# Mutating a nanobody against a Deinococcus PIN domain-containing protein

The target was a PIN domain-containing protein from Deinococcus.

Target sequence, possibly a single domain: MTSCIDTNVLSALLAAEPTAPAIAKALNTLRRAGPLIIHGSVYAELLAAPGNTQDHLGFLLQRGQIQVDWNTSEPVWQMSGQAYGRYAGRRAKSGGGPPRRILADFLIGAHALSLGATLVTLDETHYRTAYPALSLIIP

Starting nanobody, numbered sequentially rather than by an antibody scheme: QLQLVESGGGLVQAGGSMRLSCAASGSIRNYNMGWHRQAPGKQRELVAAIIADYAGADDSVKGRFTISRDNTKNTVYLQMNSLKVEDTAVYYCARFRLRGGRIEYYWGQGTQVTVSS

The predicted pose of the binder on its target:
Amino acid sequence: MTSCIDTNVLSALLAAEPTAPAIAKALNTLRRAGPLIIHGSVYAELLAAPGNTQDHLGFLLQRGQIQVDWNTSEPVWQMSGQAYGRYAGRRAKSGGGPPRRILADFLIGAHALSLGATLVTLDETHYRTAYPALSLIIP
Amino acid sequence: QLQLVESGGGLVQAGGSMRLSCAASGSIRNYNMGWHRQAPGKQRELVAAIIADYAGADDSVKGRFTISRDNTKNTVYLQMNSLKVEDTAVYYCARFRLRGGRIEYYWGQGTQVTVSS
Repeated sequence: MTSCIDTNVLSALLAAEPTAPAIAKALNTLRRAGPLIIHGSVYAELLAAPGNTQDHLGFLLQRGQIQVDWNTSEPVWQMSGQAYGRYAGRRAKSGGGPPRRILADFLIGAHALSLGATLVTLDETHYRTAYPALSLIIP
Repeated sequence: QLQLVESGGGLVQAGGSMRLSCAASGSIRNYNMGWHRQAPGKQRELVAAIIADYAGADDSVKGRFTISRDNTKNTVYLQMNSLKVEDTAVYYCARFRLRGGRIEYYWGQGTQVTVSS
């Protein structure tokens, strides 16, 4: 079974958050069941930090056997845009302010769904709403 | 305040081995730890790191250097094998984490490693 990893999961490992040991254990279990993959947008979000984050991310990905999927198929792009549009429409109808989520949040979910993968995340609420069919693990 | 004290450096012949130790004044359990080095006239560079349970070394020393930790002794190690003259540097232990989009470091004092031909 393929598992995709959300940005906040790897960020928690890099930040040494109290949840990092539980995250590492969950990823070790999932790795035995199949590949661990991140979408290219996850990689980009983590690199938003200057300089030194790339080195530490590289060690984490290499040693964690986490692959970056640099290919984003047309259906993933279409699904992401449609999900974002539905989110923006719901927010406008409810009288909310400008959209607070960015397109990358929707790419990550669409990518995992397109692979038939489970998504590992620390913030499941967005994905349950945007992608009801997506399998989620909260470590 | 956390203090990191490196030891185990010194003079070694090319092809030799050496183990560096980094003793922490407090717990290193569940923290990110690393070794950096700085050769004369060069910038400090990351050599090896432990992030959560994942340990790795930079490509320039891959296969020769291994980082490990002993949480019961609050100590991090760098095992260096097949040493080359270009490995000559001051080696620094660090505890680090990503915070606010930057890497925050707590540095040790450093230990000199000199590799002679």

All structures and outcomes here are computed predictions, untested by experiment.

## Ile103Phe

Ile103, in the binder's CDR3, rested against target Asn52, Thr53 and His56. Phenylalanine improved predicted target engagement, and this variant became the working design. The ring kept His56 and exchanged the other partners for target Leu14, suggesting that a larger nonpolar side chain could better reach hydrophobic surface.

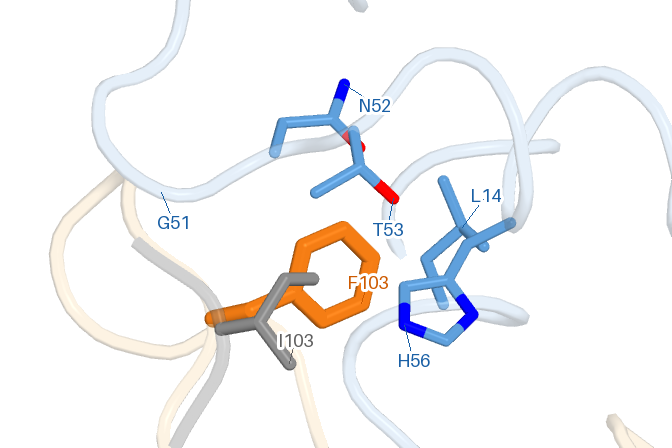
Ile103Phe, with the old side chain gray, the new one orange, and target residues including Leu14 and His56 blue. Each close-up shows one of several predicted models, with close polar atoms joined by dashes; the text follows the consensus of the predictions, so the two can differ.

## Ile51Tyr

In CDR2, Ile51 lay against target Leu14 and Phe59. With tyrosine, the nanobody was predicted to bind far more loosely than the working design, so isoleucine stayed. No reliable pose emerged; the larger ring may not have fitted the loop as it then sat.

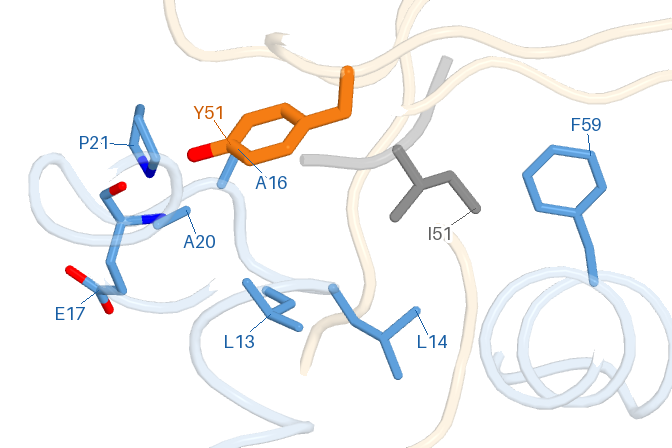
Ile51Tyr laid onto the earlier design's pose, near target Leu13, Leu14 and Phe59.

## Asn32His

Asn32 of CDR1 hydrogen-bonded to the backbone of target Leu14. With histidine, predicted binding deteriorated sharply, and the mutation was dropped. The complex could not be modelled confidently, but a ring may be unable to reproduce the small amide's bonding geometry.

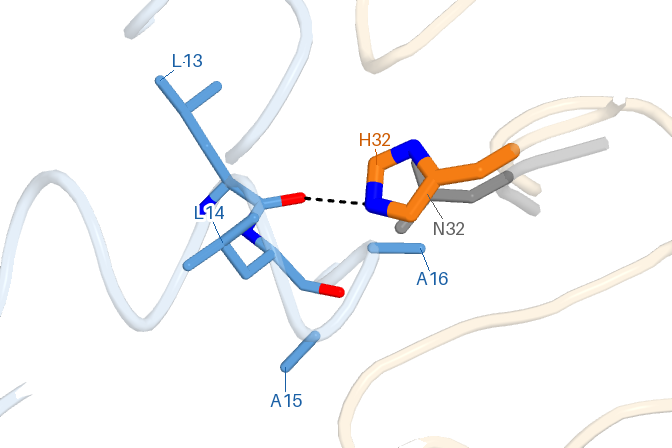
Asn32His beside target Leu13, Leu14, Ala15 and Ala16.

## Arg102Tyr

Arg102 of CDR3 leaned on target Pro50. The tyrosine variant was predicted to be a worse binder and was set aside. Tyrosine still touched Pro50, so the contacts did not explain the decline.

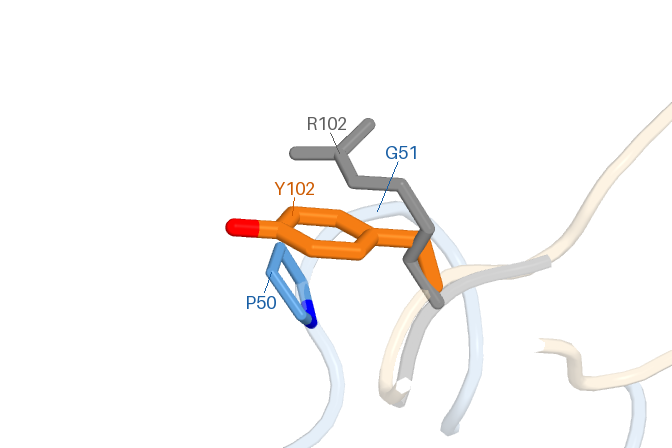
Arg102Tyr with target Pro50 and Gly51.

## Tyr31Pro/Phe96Ala

Tyr31 of CDR1 grazed target Ala16, while Phe96 of CDR3 pressed against target His56. The predicted consequence for complex formation was a large loss, and neither mutation was kept. No dependable pose was found. Proline may have distorted CDR1, or alanine may have removed useful packing.

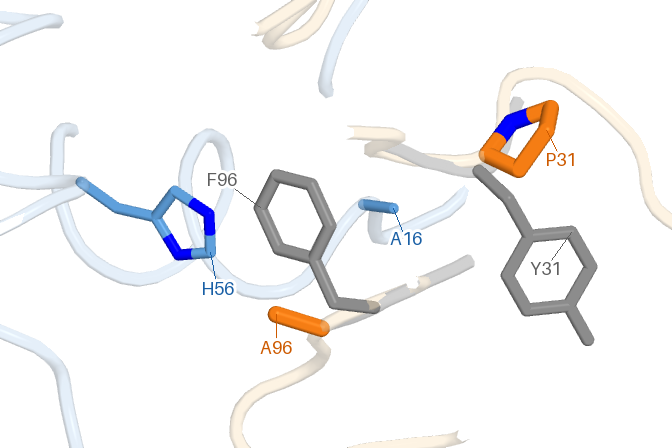
Tyr31Pro/Phe96Ala with target Ala16 and His56.

## Ala49Leu/Gly56Tyr

In CDR2, Ala49 touched target Phe59, and Gly56 brushed target Phe59 and Arg63. Enlarging both greatly reduced predicted engagement, leaving the working design unchanged. The binder's placement became uncertain, possibly because either larger side chain crowded this target helix.

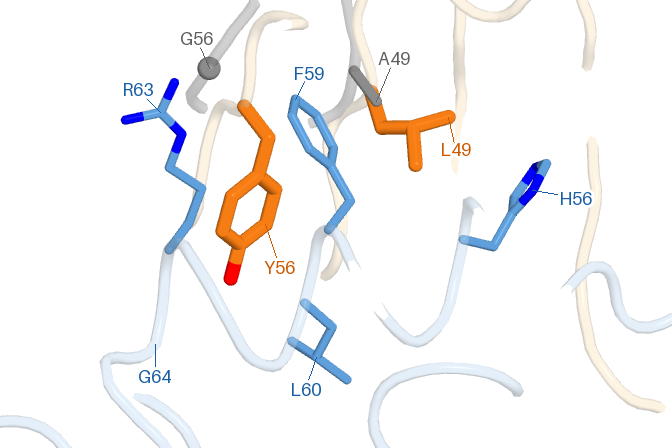
Ala49Leu/Gly56Tyr near target Phe59, Leu60 and Arg63.

## Tyr31Ser/Ala52Trp

Binder Tyr31 made only glancing contact with target Ala16, and Ala52 of CDR2 sat against target Leu13. The variant was expected to bind more loosely and was not retained. Ser31 had no consistent partner, Trp52 lay on target Pro21 and Ala24, and binder Asp58 came close to target Asp55. Repulsion between those negative charges may have contributed, though neither mutation could be blamed individually.

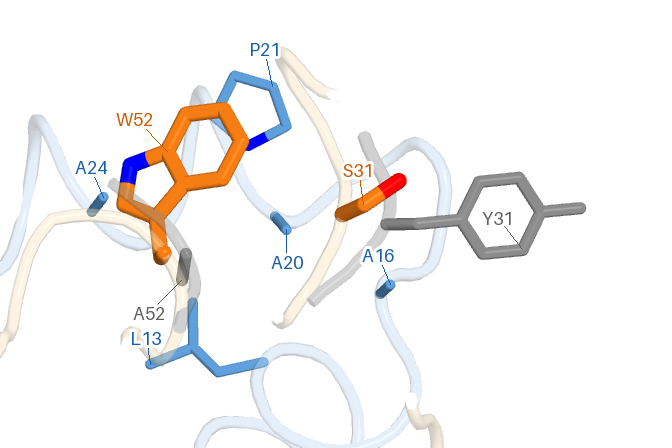
Tyr31Ser/Ala52Trp with target Leu13, Ala16, Pro21 and Ala24.

## Arg97Met/Leu98Val

Both CDR3 residues contacted target Ala15, and Leu98 also held target Leu14 through packing and a hydrogen bond between backbones. Relative to the working design, modelled binding deteriorated severely, so both mutations were discarded. There was no trustworthy pose to inspect. Valine, shorter and branched near the backbone, might have disturbed that bond, but methionine could also have been responsible.

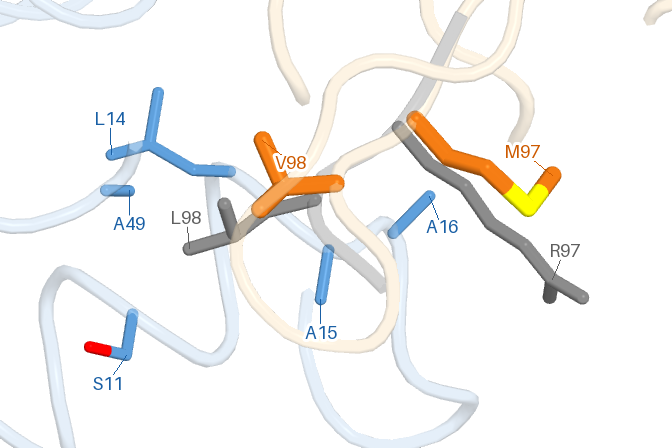
Arg97Met/Leu98Val beside target Leu14, Ala15 and Ala16.

## Ala49Leu/Tyr54Asn

Binder Ala49 met target Phe59. Tyr54, also in CDR2, hydrogen-bonded to target Asn28 and Arg31 and rested on Leu60, Arg63 and Gly64. The variant was predicted to be a far worse binder and was dropped. It could not be placed reliably. Ala49Leu had now appeared in two poor variants, but never alone, and losing tyrosine's broad packing surface was also a plausible cause.

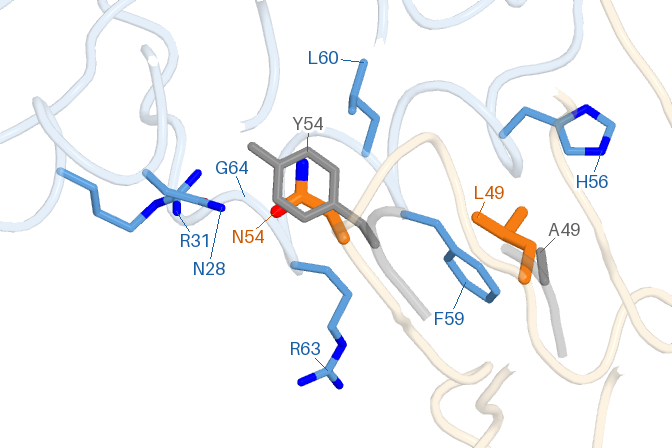
Ala49Leu/Tyr54Asn with target Asn28, Arg31, Phe59 and Arg63.

## Gly101Tyr/Phe103His

In CDR3, Gly101 skimmed the target's Ala49 and Pro50, while Phe103 lay on target Leu14 and His56. The computed result was a large loss in complex formation, and the working design stood. No clear pose emerged. The loop may have needed glycine's flexibility, or the more polar histidine may have packed less well than phenylalanine.

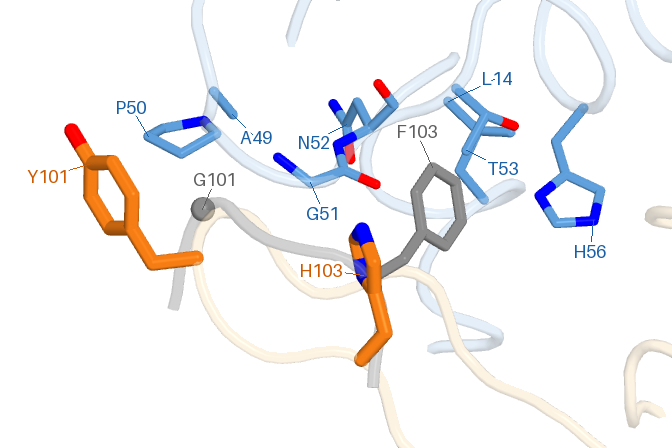
Gly101Tyr/Phe103His near target Leu14, Ala49, Pro50 and His56.

## Tyr54Leu/Ala55Thr

Binder Tyr54 bridged target helices, bonding to Asn28 and Arg31 while touching Leu60, Arg63 and Gly64. Its neighbour Ala55 scarcely reached target Phe59 and Arg63. Together, the mutations improved predicted engagement and joined Ile103Phe in the working design.

Leu54 nestled against target Ala24 and Leu27, with its backbone bonded to Arg63. Thr55 took over the hydrogen bonds to target Asn28 and Arg31, using both side chain and backbone. The backbones of binder Asp53 and Gly56 gained bonds to target Asn28 and Arg63 respectively, although CDR3 lost some packing. The pair apparently divided the labour, with leucine covering nonpolar surface and threonine serving the polar groups.

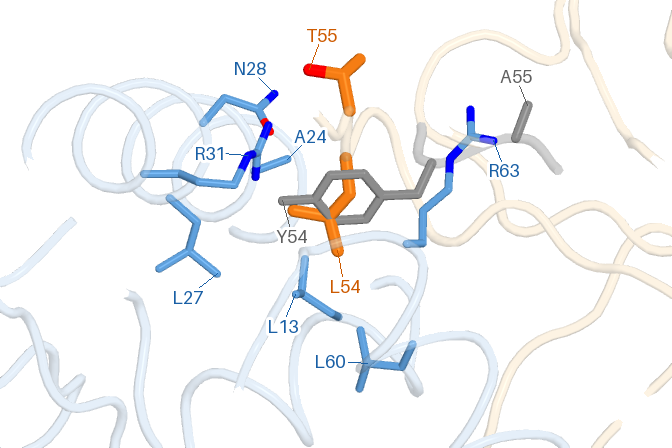
Tyr54Leu/Ala55Thr with target Ala24, Leu27, Asn28, Arg31 and Arg63.

## Asn32Tyr

Binder Asn32 now hydrogen-bonded to the backbone of target Leu13 and Leu14. The tyrosine variant was predicted to bind much more loosely, so asparagine remained. As with histidine, no convincing pose resulted, suggesting that this spot suited a compact amide better than a ring.

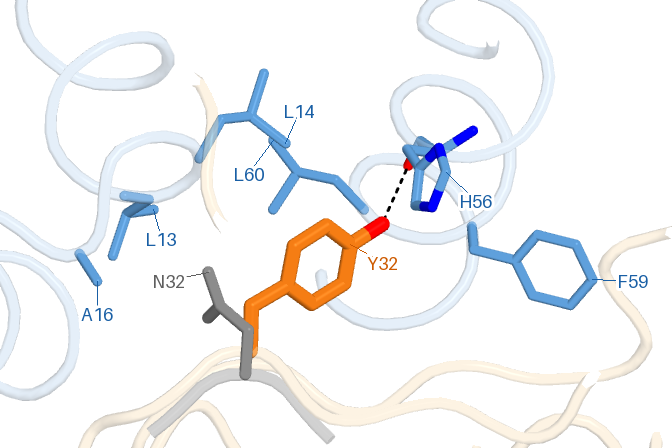
Asn32Tyr near target Leu13, Leu14 and His56.

## Arg97Ser

Arg97 of CDR3 lay along target Ala15 and Ala16. With serine, predicted binding was about unchanged, and the working design kept arginine. Ser97 still touched Ala15, though contacts elsewhere disappeared, including a salt bridge from binder Asp59 to target Arg63. Arginine's length and charge therefore seemed dispensable, casting more suspicion on Leu98Val in the earlier pair.

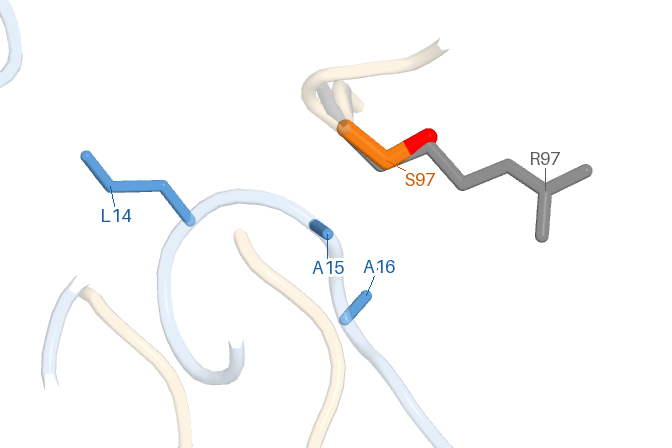
Arg97Ser beside target Leu14, Ala15 and Ala16.

## Gly56Tyr

Gly56 of CDR2 was hydrogen-bonded to target Arg63, backbone to backbone. Tyrosine gave a far worse predicted binder and was not adopted. The ring lay on target Phe59 and Arg63, but the backbone bond vanished, as did the bond from binder Asn32 to target Leu13. Other CDR2 contacts shifted too, so accommodating the ring probably displaced the loop.

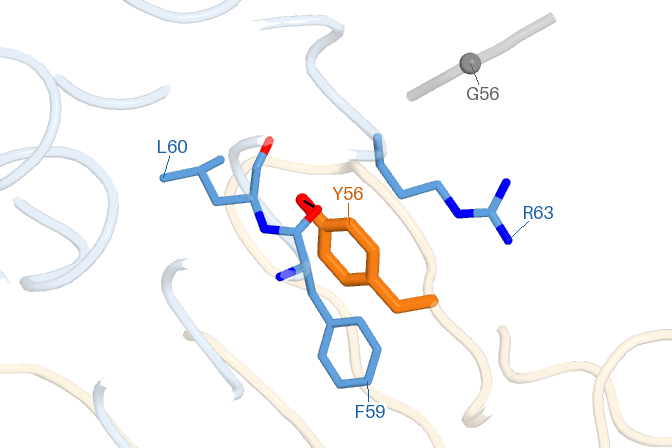
Gly56Tyr with the old binder laid onto the new pose, near target Phe59, Leu60 and Arg63.

## Ile51Tyr

Binder Ile51, now sharing its loop with Leu54 and Thr55, touched target Leu13 and Leu60. The predicted consequence of tyrosine was a large gain in complex formation, and it entered the working design.

Tyr51 fitted against target Leu14, Phe59 and Leu60 and hydrogen-bonded to both the side chain and backbone of His56. Binder Leu54 and Thr55 gained packing, while binder Gly56 and Asp59 lost their bonds to target Arg63. A hydroxyl-tipped ring plausibly suited this hydrophobic patch with its polar edge. The same mutation had fared very poorly before Tyr54Leu/Ala55Thr, which presumably repositioned CDR2 to make room.

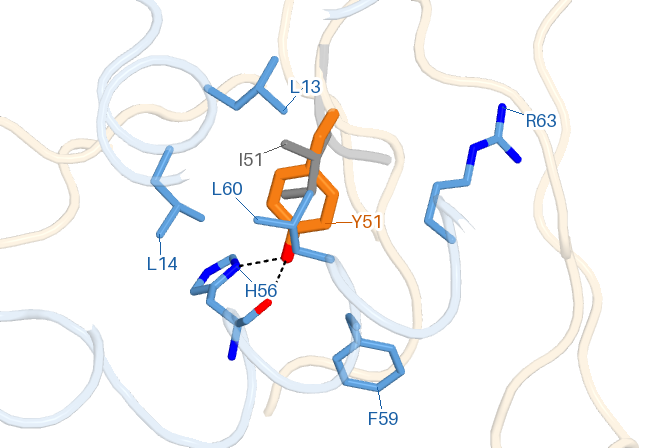
Ile51Tyr among target Leu14, His56, Phe59 and Leu60.

## Leu54Phe/Phe103Ile

Binder Leu54 contacted target Leu27, Arg63 and Gly64, and binder Phe103 rested on target His56. The mutations reduced predicted engagement and were not carried forward. Phe54 spread over more target surface, including Leu13, Ala24, Leu60 and Ile66, while Ile103 met target Asn52 and His56. However, binder Thr55 lost its side-chain bond to target Arg31, and binder Gly101 its backbone bond to target Gly51. Extra packing may have come at the expense of these bonds, or reverting position 103 may have undone its earlier benefit.

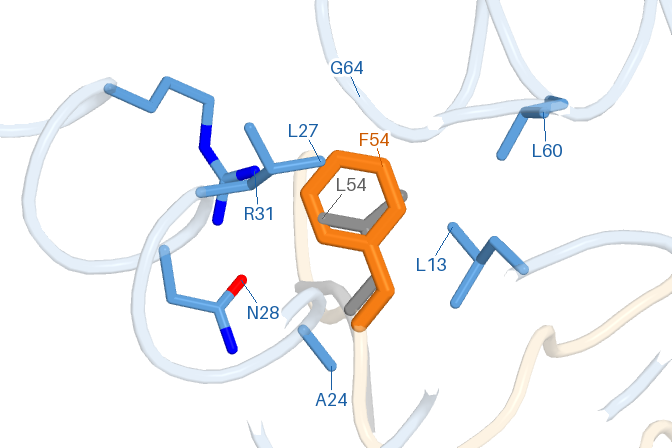
Leu54Phe with target Leu13, Ala24, Leu27, Arg31 and Leu60.

## The final design

The best design carried Ile51Tyr/Tyr54Leu/Ala55Thr/Ile103Phe. Its interface was modelled confidently, and it was predicted to bind far better than the starting nanobody.

Final sequence: QLQLVESGGGLVQAGGSMRLSCAASGSIRNYNMGWHRQAPGKQRELVAAIYADLTGADDSVKGRFTISRDNTKNTVYLQMNSLKVEDTAVYYCARFRLRGGRFEYYWGQGTQVTVSS

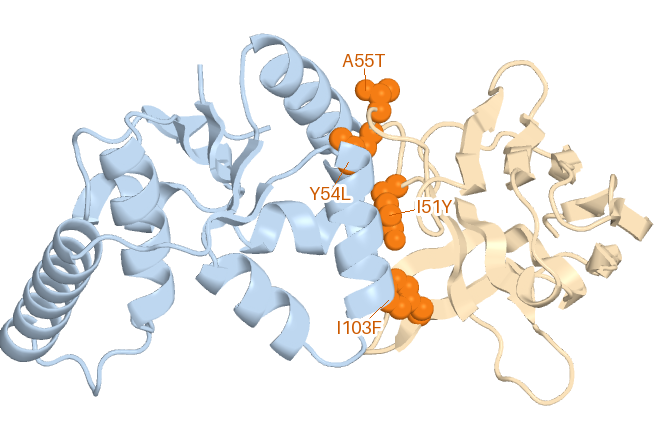
The whole final complex, with the target pale blue, the binder pale orange and the mutated side chains as orange spheres.

## What this target wants from a binder

The predictions favored an interface centred on CDR2: leucine at 54 against target Leu27, paired with a small polar threonine at 55 for target Asn28 and Arg31. Only with that pair present did they favor tyrosine at 51, against target Leu14, His56, Phe59 and Leu60. They also favored phenylalanine at 103 beside target His56 and a compact amide at 32 facing the target backbone. Binder Phe96, Leu98 and Gly101 seemed worth preserving, although each was changed only alongside another mutation, whereas position 97 tolerated serine.

The predictions disfavored rings at binder position 32, tyrosine at 56 or 102 and, less certainly, bulk at 49 or 52. Added packing tended to fare poorly when it cost hydrogen bonds without supplying new ones.